# Minibinder contacts with an HxlR-type helix-turn-helix protein

A site that mixes charged side chains, exposed backbone and hydrophobic surface asks a binder for several kinds of chemistry at once. The target here, an HTH hxlR-type domain-containing protein from Bacillales, presents arginines, a loop whose proline and glycine offer little side chain to grip, and helical surfaces bearing aliphatic and aromatic residues. The binder is a helical miniprotein of 82 residues. Nothing here is measured in an assay: every structure and every effect on binding is computed.

Target sequence: MARFSYQDESVSEETQQEICPLTVTQNAIAGRWKIVILWHLSKNEIIRFNELLRMLPGISKGILTRQLRELEEDELVHREVYKVVPPKVEYSLTEQGKKFIPVLKAMQVWGKDLLNKKIEIYEKHKD

Starting binder sequence: HMTPEEQRKEAIFQEVQGLIEQVFEAKTSKEKLALLQKAAETSKGSEEAKYTVFWVSEMTLPDNSDGLMELYLKLRREIEAQ

Predicted structure:
């Protein structure tokens, strides 16, 4: 029986997976709140931090800060700092972030349909 | 600057927000339901807090227990009746 010390390098290259475009999307919007943040920014164009905090029930300031930083690093959200007293910080969608709006709309439609089906199933079972 | 009534409504909203934080940390549908029922009762007197509890109830529906669905439908009906 032959013992091989090595296989060709294409085998180890095969562990380098093709990045599925959906995985790229999933990573960009990962987290509990990123989709909802992007939705609010699509509706209001510019929002201050405390306005976002109030619009996101149950989120902590620390979590919102981290979510916004990740969205900024992914170039989906723009952070503008105004040198006034007190300092004013505003958030908006980048041009790349605006390209996600049709996806958000499709997700919203899909979620509404799913909810309606769940309600129908529930109402039939309680009889 | 807030009036006393506005201060009362803000206190209600902040108490509801604290309960909602616990909803998202809860591990069971039973815990979520109990917290949301308490949040709904606490929210009386603030329209903003009532709408907040309604939206959070909707967010729990992937955790699809009959109790959470029943609460959601009750809250939805109350909002729509206004």
């Amino acid at each position: 029986m032959a013992r091989f010390s090595y296989q060709d390098e294409s085998v180890s290259e095969e562990t380098q997976q093709e990045i599925c475009p959906l995985t790229v999307t999933q990573n960009a919007i990962a987290g509990r709140w990123k989709i909802v943040i992007l939705w609010h920014l699509s509706k209001n164009e510019i929002i201050r931090f405390n306005e976002l905090l109030r619009m996101l029930p149950g989120i902590s300031k620390g979590i919102l800060t981290r979510q916004l930083r990740e969205l900024e690093e992914d170039e989906l959200v723009h952070r503008e700092v105004y040198k006034v007293v007190p300092p004013k910080v505003e958030y908006s969608l980048t041009e790349q972030g605006k390209k996600f709006i049709p996806v958000l709309k499709a997700m919203q439609v899909w979620g509404k349909d799913l909810l309606n089906k769940k309600i129908e199933i529930y109402e039939k079972h309680k009889d | 600057h807030m009036t006393p009534e506005e201060q009362r409504k803000e206190a209600i909203f902040q108490e509801v927000q604290g309960l909602i934080e616990q909803v998202f940390e809860a591990k069971t549908s039973k815990e979520k339901l109990a917290l949301l029922q308490k949040a709904a009762e606490t929210s009386k007197g603030s329209e903003e807090a009532k709408y907040t509890v309604f939206w959070v109830s909707e967010m729990t529906l992937p955790d699809n227990s009959d109790g959470l669905m029943e609460l959601y439908l009750k809250l939805r009906r109350e909002i729509e009746a206004q």

Each mutant is made from the working design, meaning the best design so far, and is compared with it. Mutations are always in the binder.

## Helix 1 at the target's loop and arginines

The first mutation is F24->W, in helix 1, where the phenylalanine rests against target R32, W33 and G58. According to the prediction, it makes the binder better at holding the target. The tryptophan keeps those contacts and adds a hydrogen bond to the backbone of target P57. The gain plausibly comes from the indole, which supplies a broad aromatic face together with an NH donor that phenylalanine lacks. W24 enters the working design.

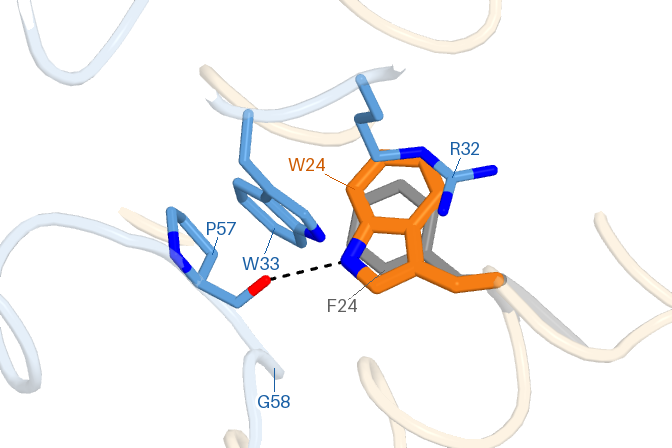
F24->W beside target R32, W33, P57 and G58, with the old side chain in gray, the new one in orange and target residues in blue. In every panel, a dashed line is a polar contact in that particular model; some don't hold up in repeat predictions, and the text doesn't count them.

F13->E replaces a helix 1 ring that lies against target R54. With this mutation, the complex is predicted to form far less readily. The mutant cannot be placed on the target with confidence, so there are no new contacts to interpret. An acid might seem a natural partner for arginine, but the result suggests that this position needs a flat surface for the arginine to lie on. F13 stays.

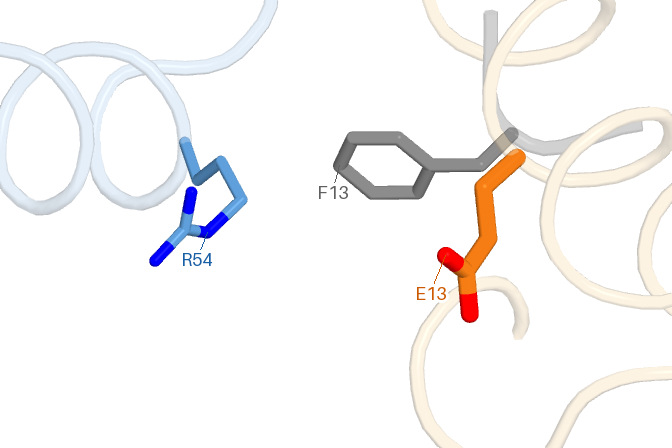
F13->E, shown with target R54.

## The edge of helix 4

R76->F changes a helix 4 arginine that only grazes target I119. The likely effect is that binding gets weaker. The phenylalanine finds no lasting contact with the target, and binder M59 loses its packing against target R32. A hydrophobic side chain probably gains nothing here because it fails to settle on the nearby isoleucine, though the contacts do not explain the change at binder M59. The working design keeps R76.

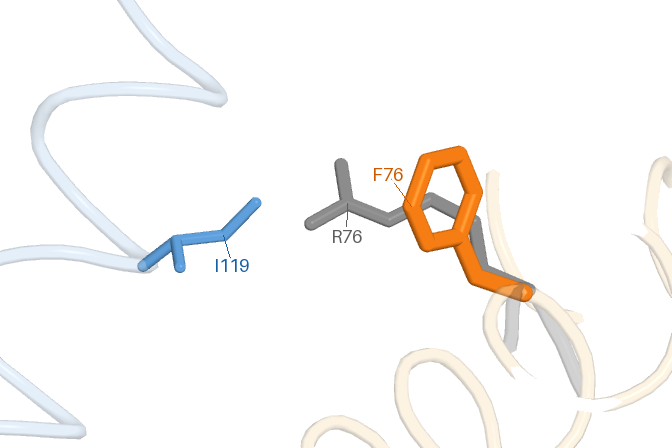
R76->F, shown with target I119.

## Around target R54

F13->R puts a positive charge in place of the ring that packs against target R54. It leaves the predicted hold on the target much looser than that of the working design. The new arginine sits close to target R54, and the salt bridge from binder E10 to that residue disappears. Repulsion between like charges probably adds to the cost of removing the ring. The mutant is set aside.

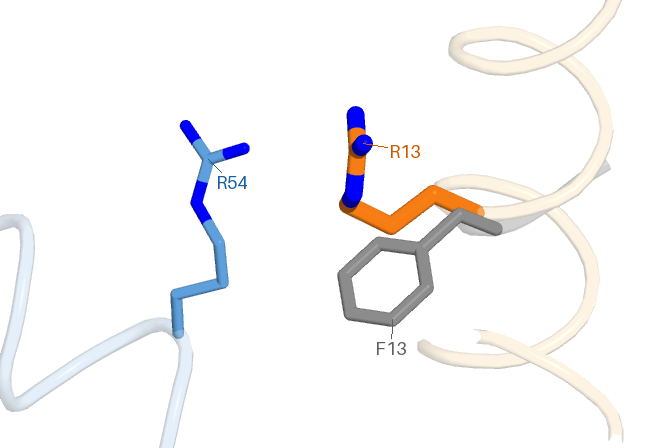
F13->R next to target R54.

F13->M exchanges the same ring, the partner of target R54, for a flexible, uncharged chain. The prediction is that the binder becomes much worse at holding the target. Methionine makes only marginal contact with target R54, and binder M59 no longer packs against target R32. Hydrophobic character alone seems insufficient. The glutamate, arginine and methionine results all fit a need for an aromatic face, which can engage a guanidinium group through stacking and cation-pi attraction. F13 is retained.

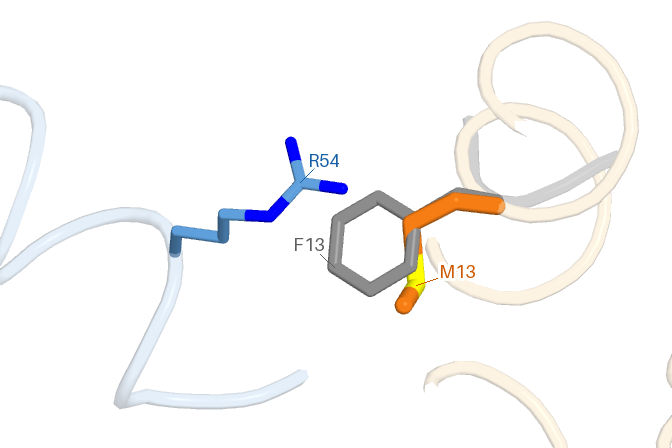
F13->M next to target R54.

E10->L removes the helix 1 glutamate that forms a salt bridge with target R54. If the binder takes this mutation, its complex is expected to form much less readily. The leucine has no consistent contact with the target, and binder E58 loses its contact with target L115. Leucine suits a helix well, but it offers an arginine neither a countercharge nor a hydrogen bond acceptor, which is the likely reason for the loss. E10 stays.

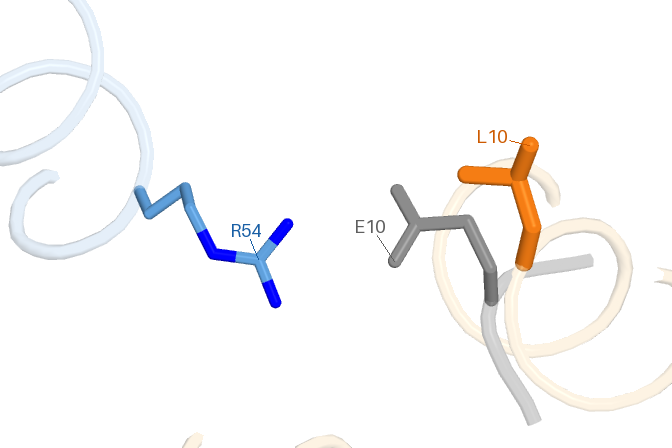
E10->L, shown with target R54.

## Along the target from R54 to G58

W24->M replaces the tryptophan that covers target R32, W33 and G58 and donates a hydrogen bond to the backbone of target P57. The computed effect is weaker binding. Methionine reaches only target G58. Other contacts go too: binder Q17 loses its hydrogen bond to the target G58 backbone, binder I20 its packing on that glycine, and binder M59 its packing on target R32. The large, rigid ring appears to help seat its neighbors as well as itself, and W24 is kept.

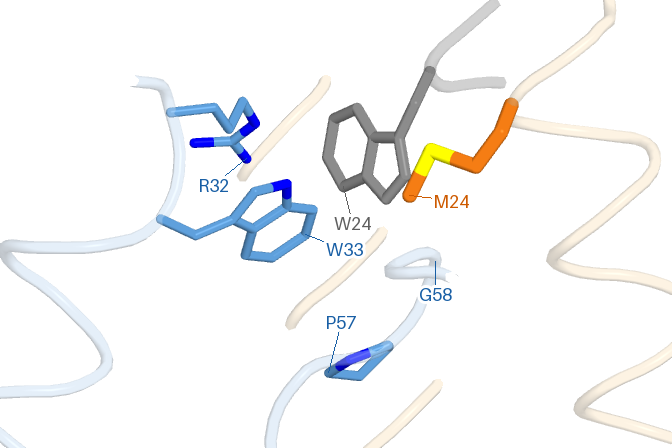
W24->M among target R32, W33, P57 and G58.

I20->L swaps one isomer for another at a helix 1 position that packs against target P57 and G58. It leaves the modelled hold on the target tighter than in the working design. Yet the leucine touches those same residues only lightly, so the contacts do not explain the gain. One possibility is that leucine, which lacks isoleucine's branch next to the backbone, sits more comfortably in the helix. L20 joins W24 in the working design.

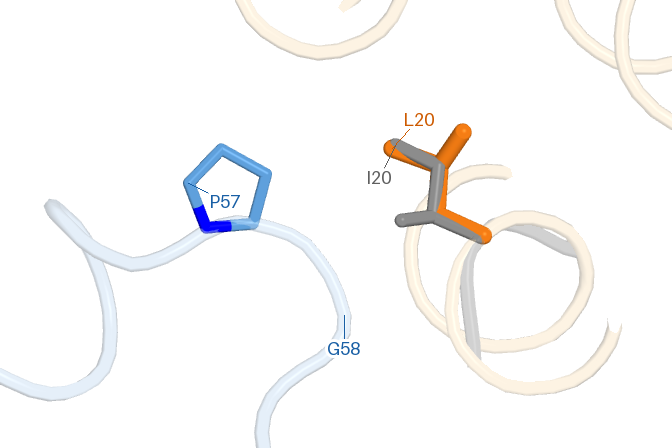
I20->L beside target P57 and G58.

E10->Q turns the acid that pairs with target R54 into an amide of nearly the same shape. According to the prediction, this makes the binder far worse at holding the target. The glutamine still reaches target R54, but with a hydrogen bond in place of the salt bridge. Taken with the leucine mutant, this points to the negative charge as the important feature of binder position 10. The glutamate remains.

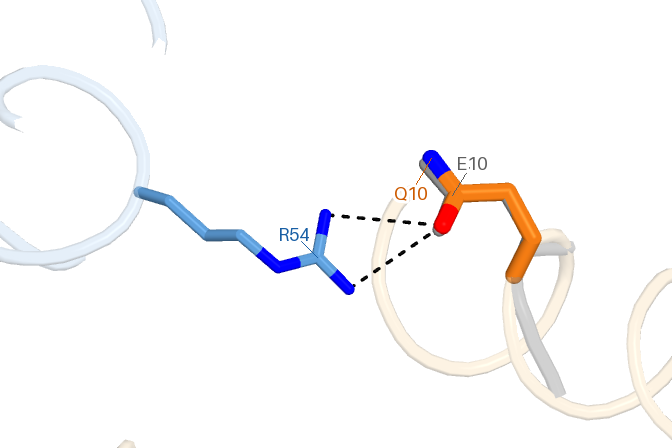
E10->Q next to target R54.

T52->L enlarges a helix 3 residue that rests on target P57. With this mutation, the complex is expected to form far less readily. The binder shifts on the target, and the leucine only skims the proline. Binder W24 loses both its packing on target W33 and its hydrogen bond to target P57, while binder E21 leaves target G58.

In exchange, binder Q17 gains packing on target G58 and a hydrogen bond to the backbone of target I59, and binder L20 settles against target P57. The larger side chain probably does not fit in these surroundings, and the contacts of the shifted arrangement seem a poor substitute for those lost. T52 stays.

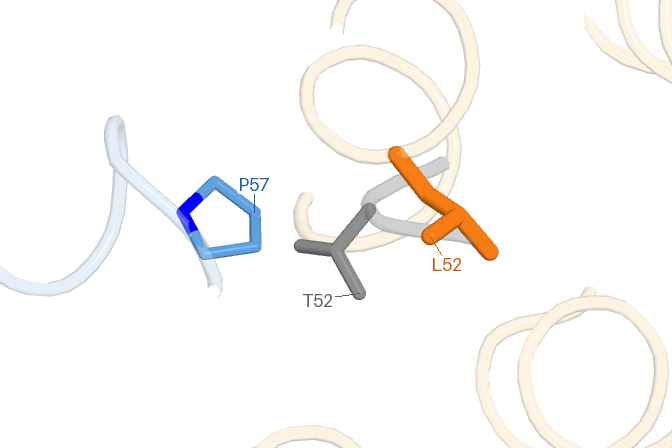
T52->L, shown with target P57.

E21->D shortens a helix 1 glutamate that lies against target G58. The likely effect is that binding weakens. The aspartate carries the same charge and still packs on that glycine, so the contacts offer no explanation. Aspartate's lower preference for helices may contribute. The working design keeps E21.

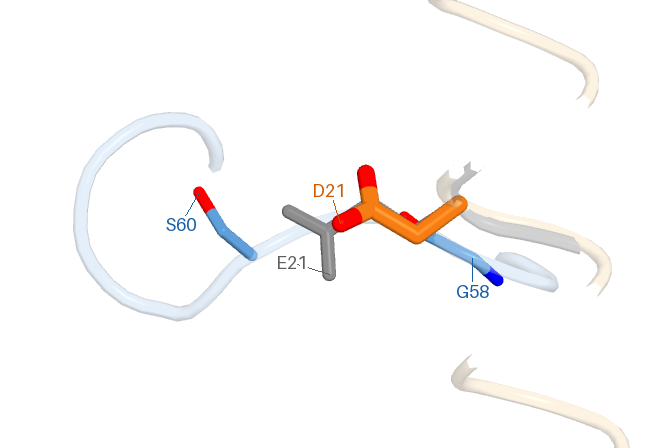
E21->D beside target G58 and S60.

Q17->W puts a large ring where a helix 1 glutamine hydrogen bonds to the backbone of target G58. It leaves the predicted hold looser than that of the working design. The tryptophan spreads over target L53, R54, L56, P57 and G58 and hydrogen bonds to the backbone of target I59, but binder E48 stops packing against target R54. Wider contact need not be better contact: the ring may disturb the arginine's surroundings, and it gives up the glutamine's original bond. Q17 is retained.

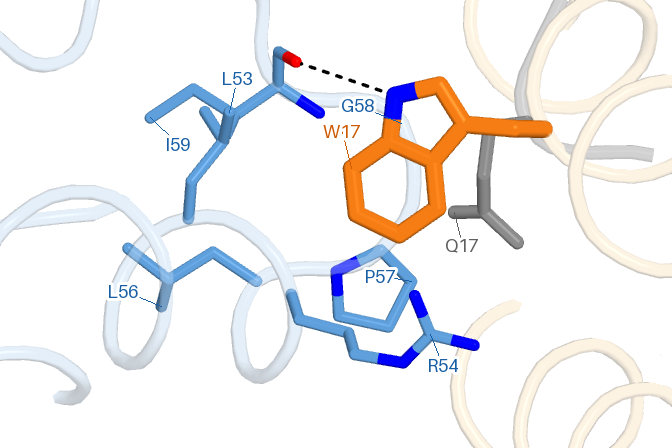
Q17->W among target L53, R54, L56, P57, G58 and I59.

## Helices 3 and 4 against the target's helix and loop

P62->A changes a helix 3 proline that just brushes target K118. The prediction is that the binder becomes better at holding the target. Alanine touches that lysine just as lightly, so direct contact does not account for the result. It restores a backbone NH and removes the constraint of the proline ring, which may let this end of the helix settle more favorably. A62 is carried forward with L20 and W24.

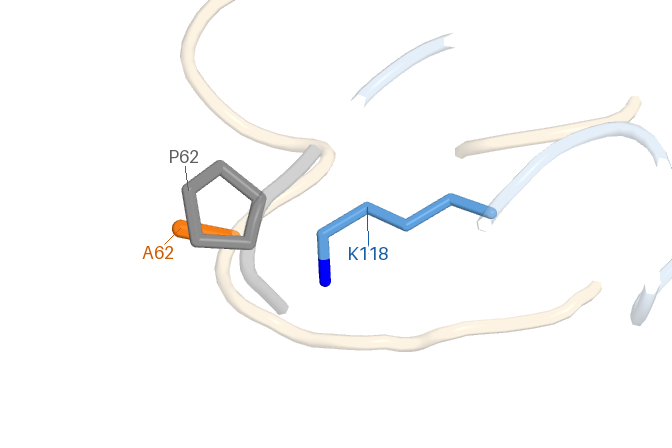
P62->A, shown with target K118.

V56->A trims a helix 3 valine that, in the working design, makes only slight contact with target P57. With this mutation, the modelled complex forms more readily. The alanine's own contact is also slight, but binder Q17 and L20 now pack against target P57, and binder Q17 adds a hydrogen bond to the backbone of target L56. Binder E21 loses its packing on target G58. The smaller side chain may give the target loop room to nestle against helix 1. A56 enters the working design.

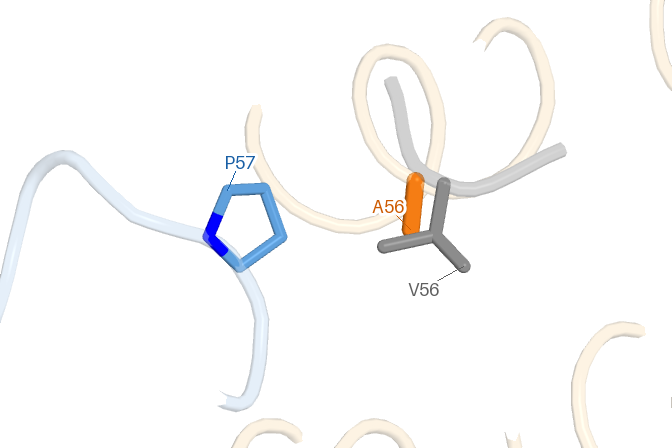
V56->A beside target P57.

G67->E adds a charged side chain at a helix 4 position that has no persistent contact with the target. The expected effect is that binding gets neither appreciably stronger nor weaker. The glutamate does not engage the target either, which fits a position lying outside the interface. G67 stays.

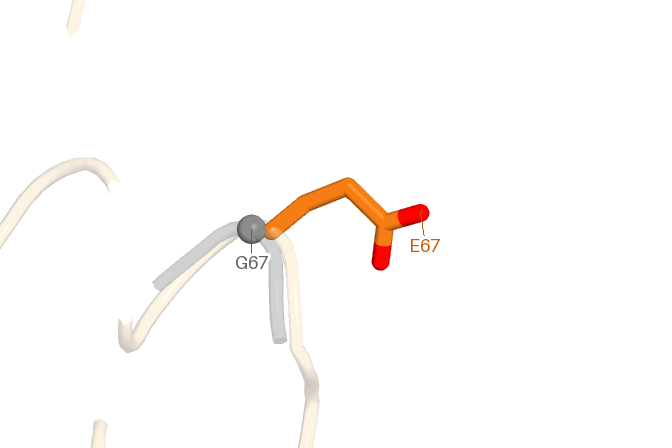
G67->E, with no target residue close enough to be drawn.

D66->P replaces a helix 4 aspartate that leans on target Y122. It leaves the computed hold on the target about as it is in the working design. Proline packs against the same tyrosine, suggesting that this contact does not depend on charge. The position lies near the start of the helix, where proline is usually easiest to accommodate. The mutation is not carried forward.

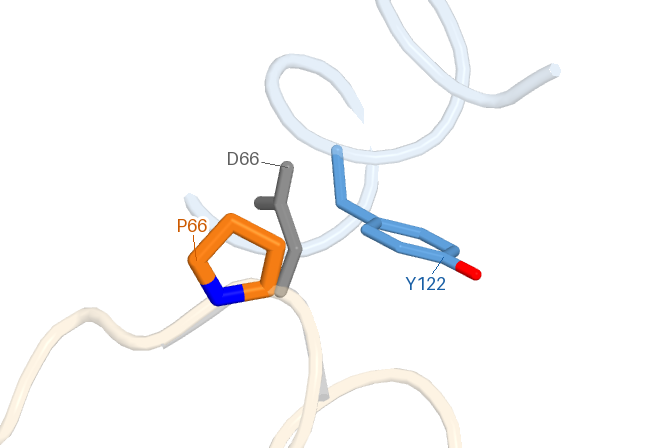
D66->P beside target Y122.

T52->L is now made in a working design that carries A56 and A62, with the threonine still resting on target P57. According to the prediction, it makes the binder about as good at holding the target as before. The leucine packs against target M55 and P57. Binder A56 gains packing on target P57 as binder Q17 loses it, and binder E21 regains target G58.

The contrast with the earlier large loss shows that a mutation's effect can depend on its background. Binder A56, one helical turn away, plausibly leaves room that valine does not, although the two backgrounds also differ at position 62. With no gain predicted, T52 stays.

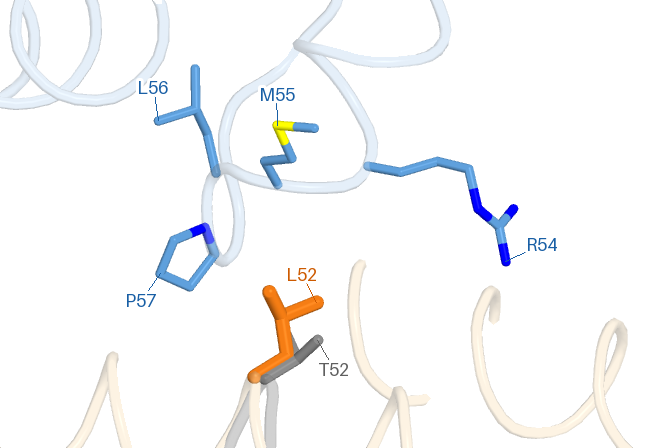
T52->L among target R54, M55, L56 and P57.

## The whole interface

The best design in the series carries I20->L, F24->W, V56->A and P62->A. It is predicted to bind far better than the starting design, and its interface is modelled with confidence.

Final binder sequence: HMTPEEQRKEAIFQEVQGLLEQVWEAKTSKEKLALLQKAAETSKGSEEAKYTVFWASEMTLADNSDGLMELYLKLRREIEAQ

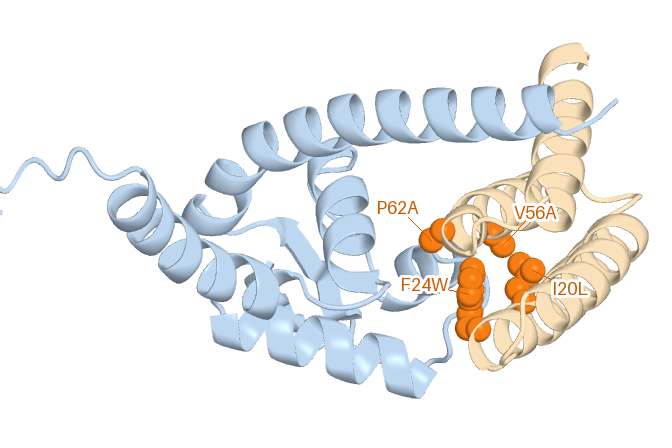
The whole final complex, with the target in pale blue, the binder in pale orange and the side chains that differ from the start as orange spheres.

At target R54, the predictions favor a negative charge at binder position 10 and an aromatic ring at position 13, with binder E48 supplying a further salt bridge. Every replacement tried at 10 or 13 carries a large predicted cost, so neutralizing the acid and removing the ring are the changes most to be avoided.

Around target P57 and G58, they favor backbone hydrogen bonds and carefully sized side chains. On the binder this means tryptophan at 24, glutamine rather than tryptophan at 17, leucine at 20, glutamate rather than aspartate at 21, and a small residue at 56. Threonine suffices at 52, where leucine is neutral or very costly depending on the background. Binder W55 and M59 also pack on target P57, and the methionine extends to target R32 and W33.

Along target L115, K118, I119 and Y122, the modelled contact comes from binder M69, Y72 and L73, assisted by D66 and a hydrogen bond from N64. Of these binder residues only D66 is varied, so the need for the others is inferred from the structure alone. Nearby, the predictions favor alanine over proline at binder position 62, and keeping arginine at 76 over a phenylalanine that finds nothing on the target to pack against.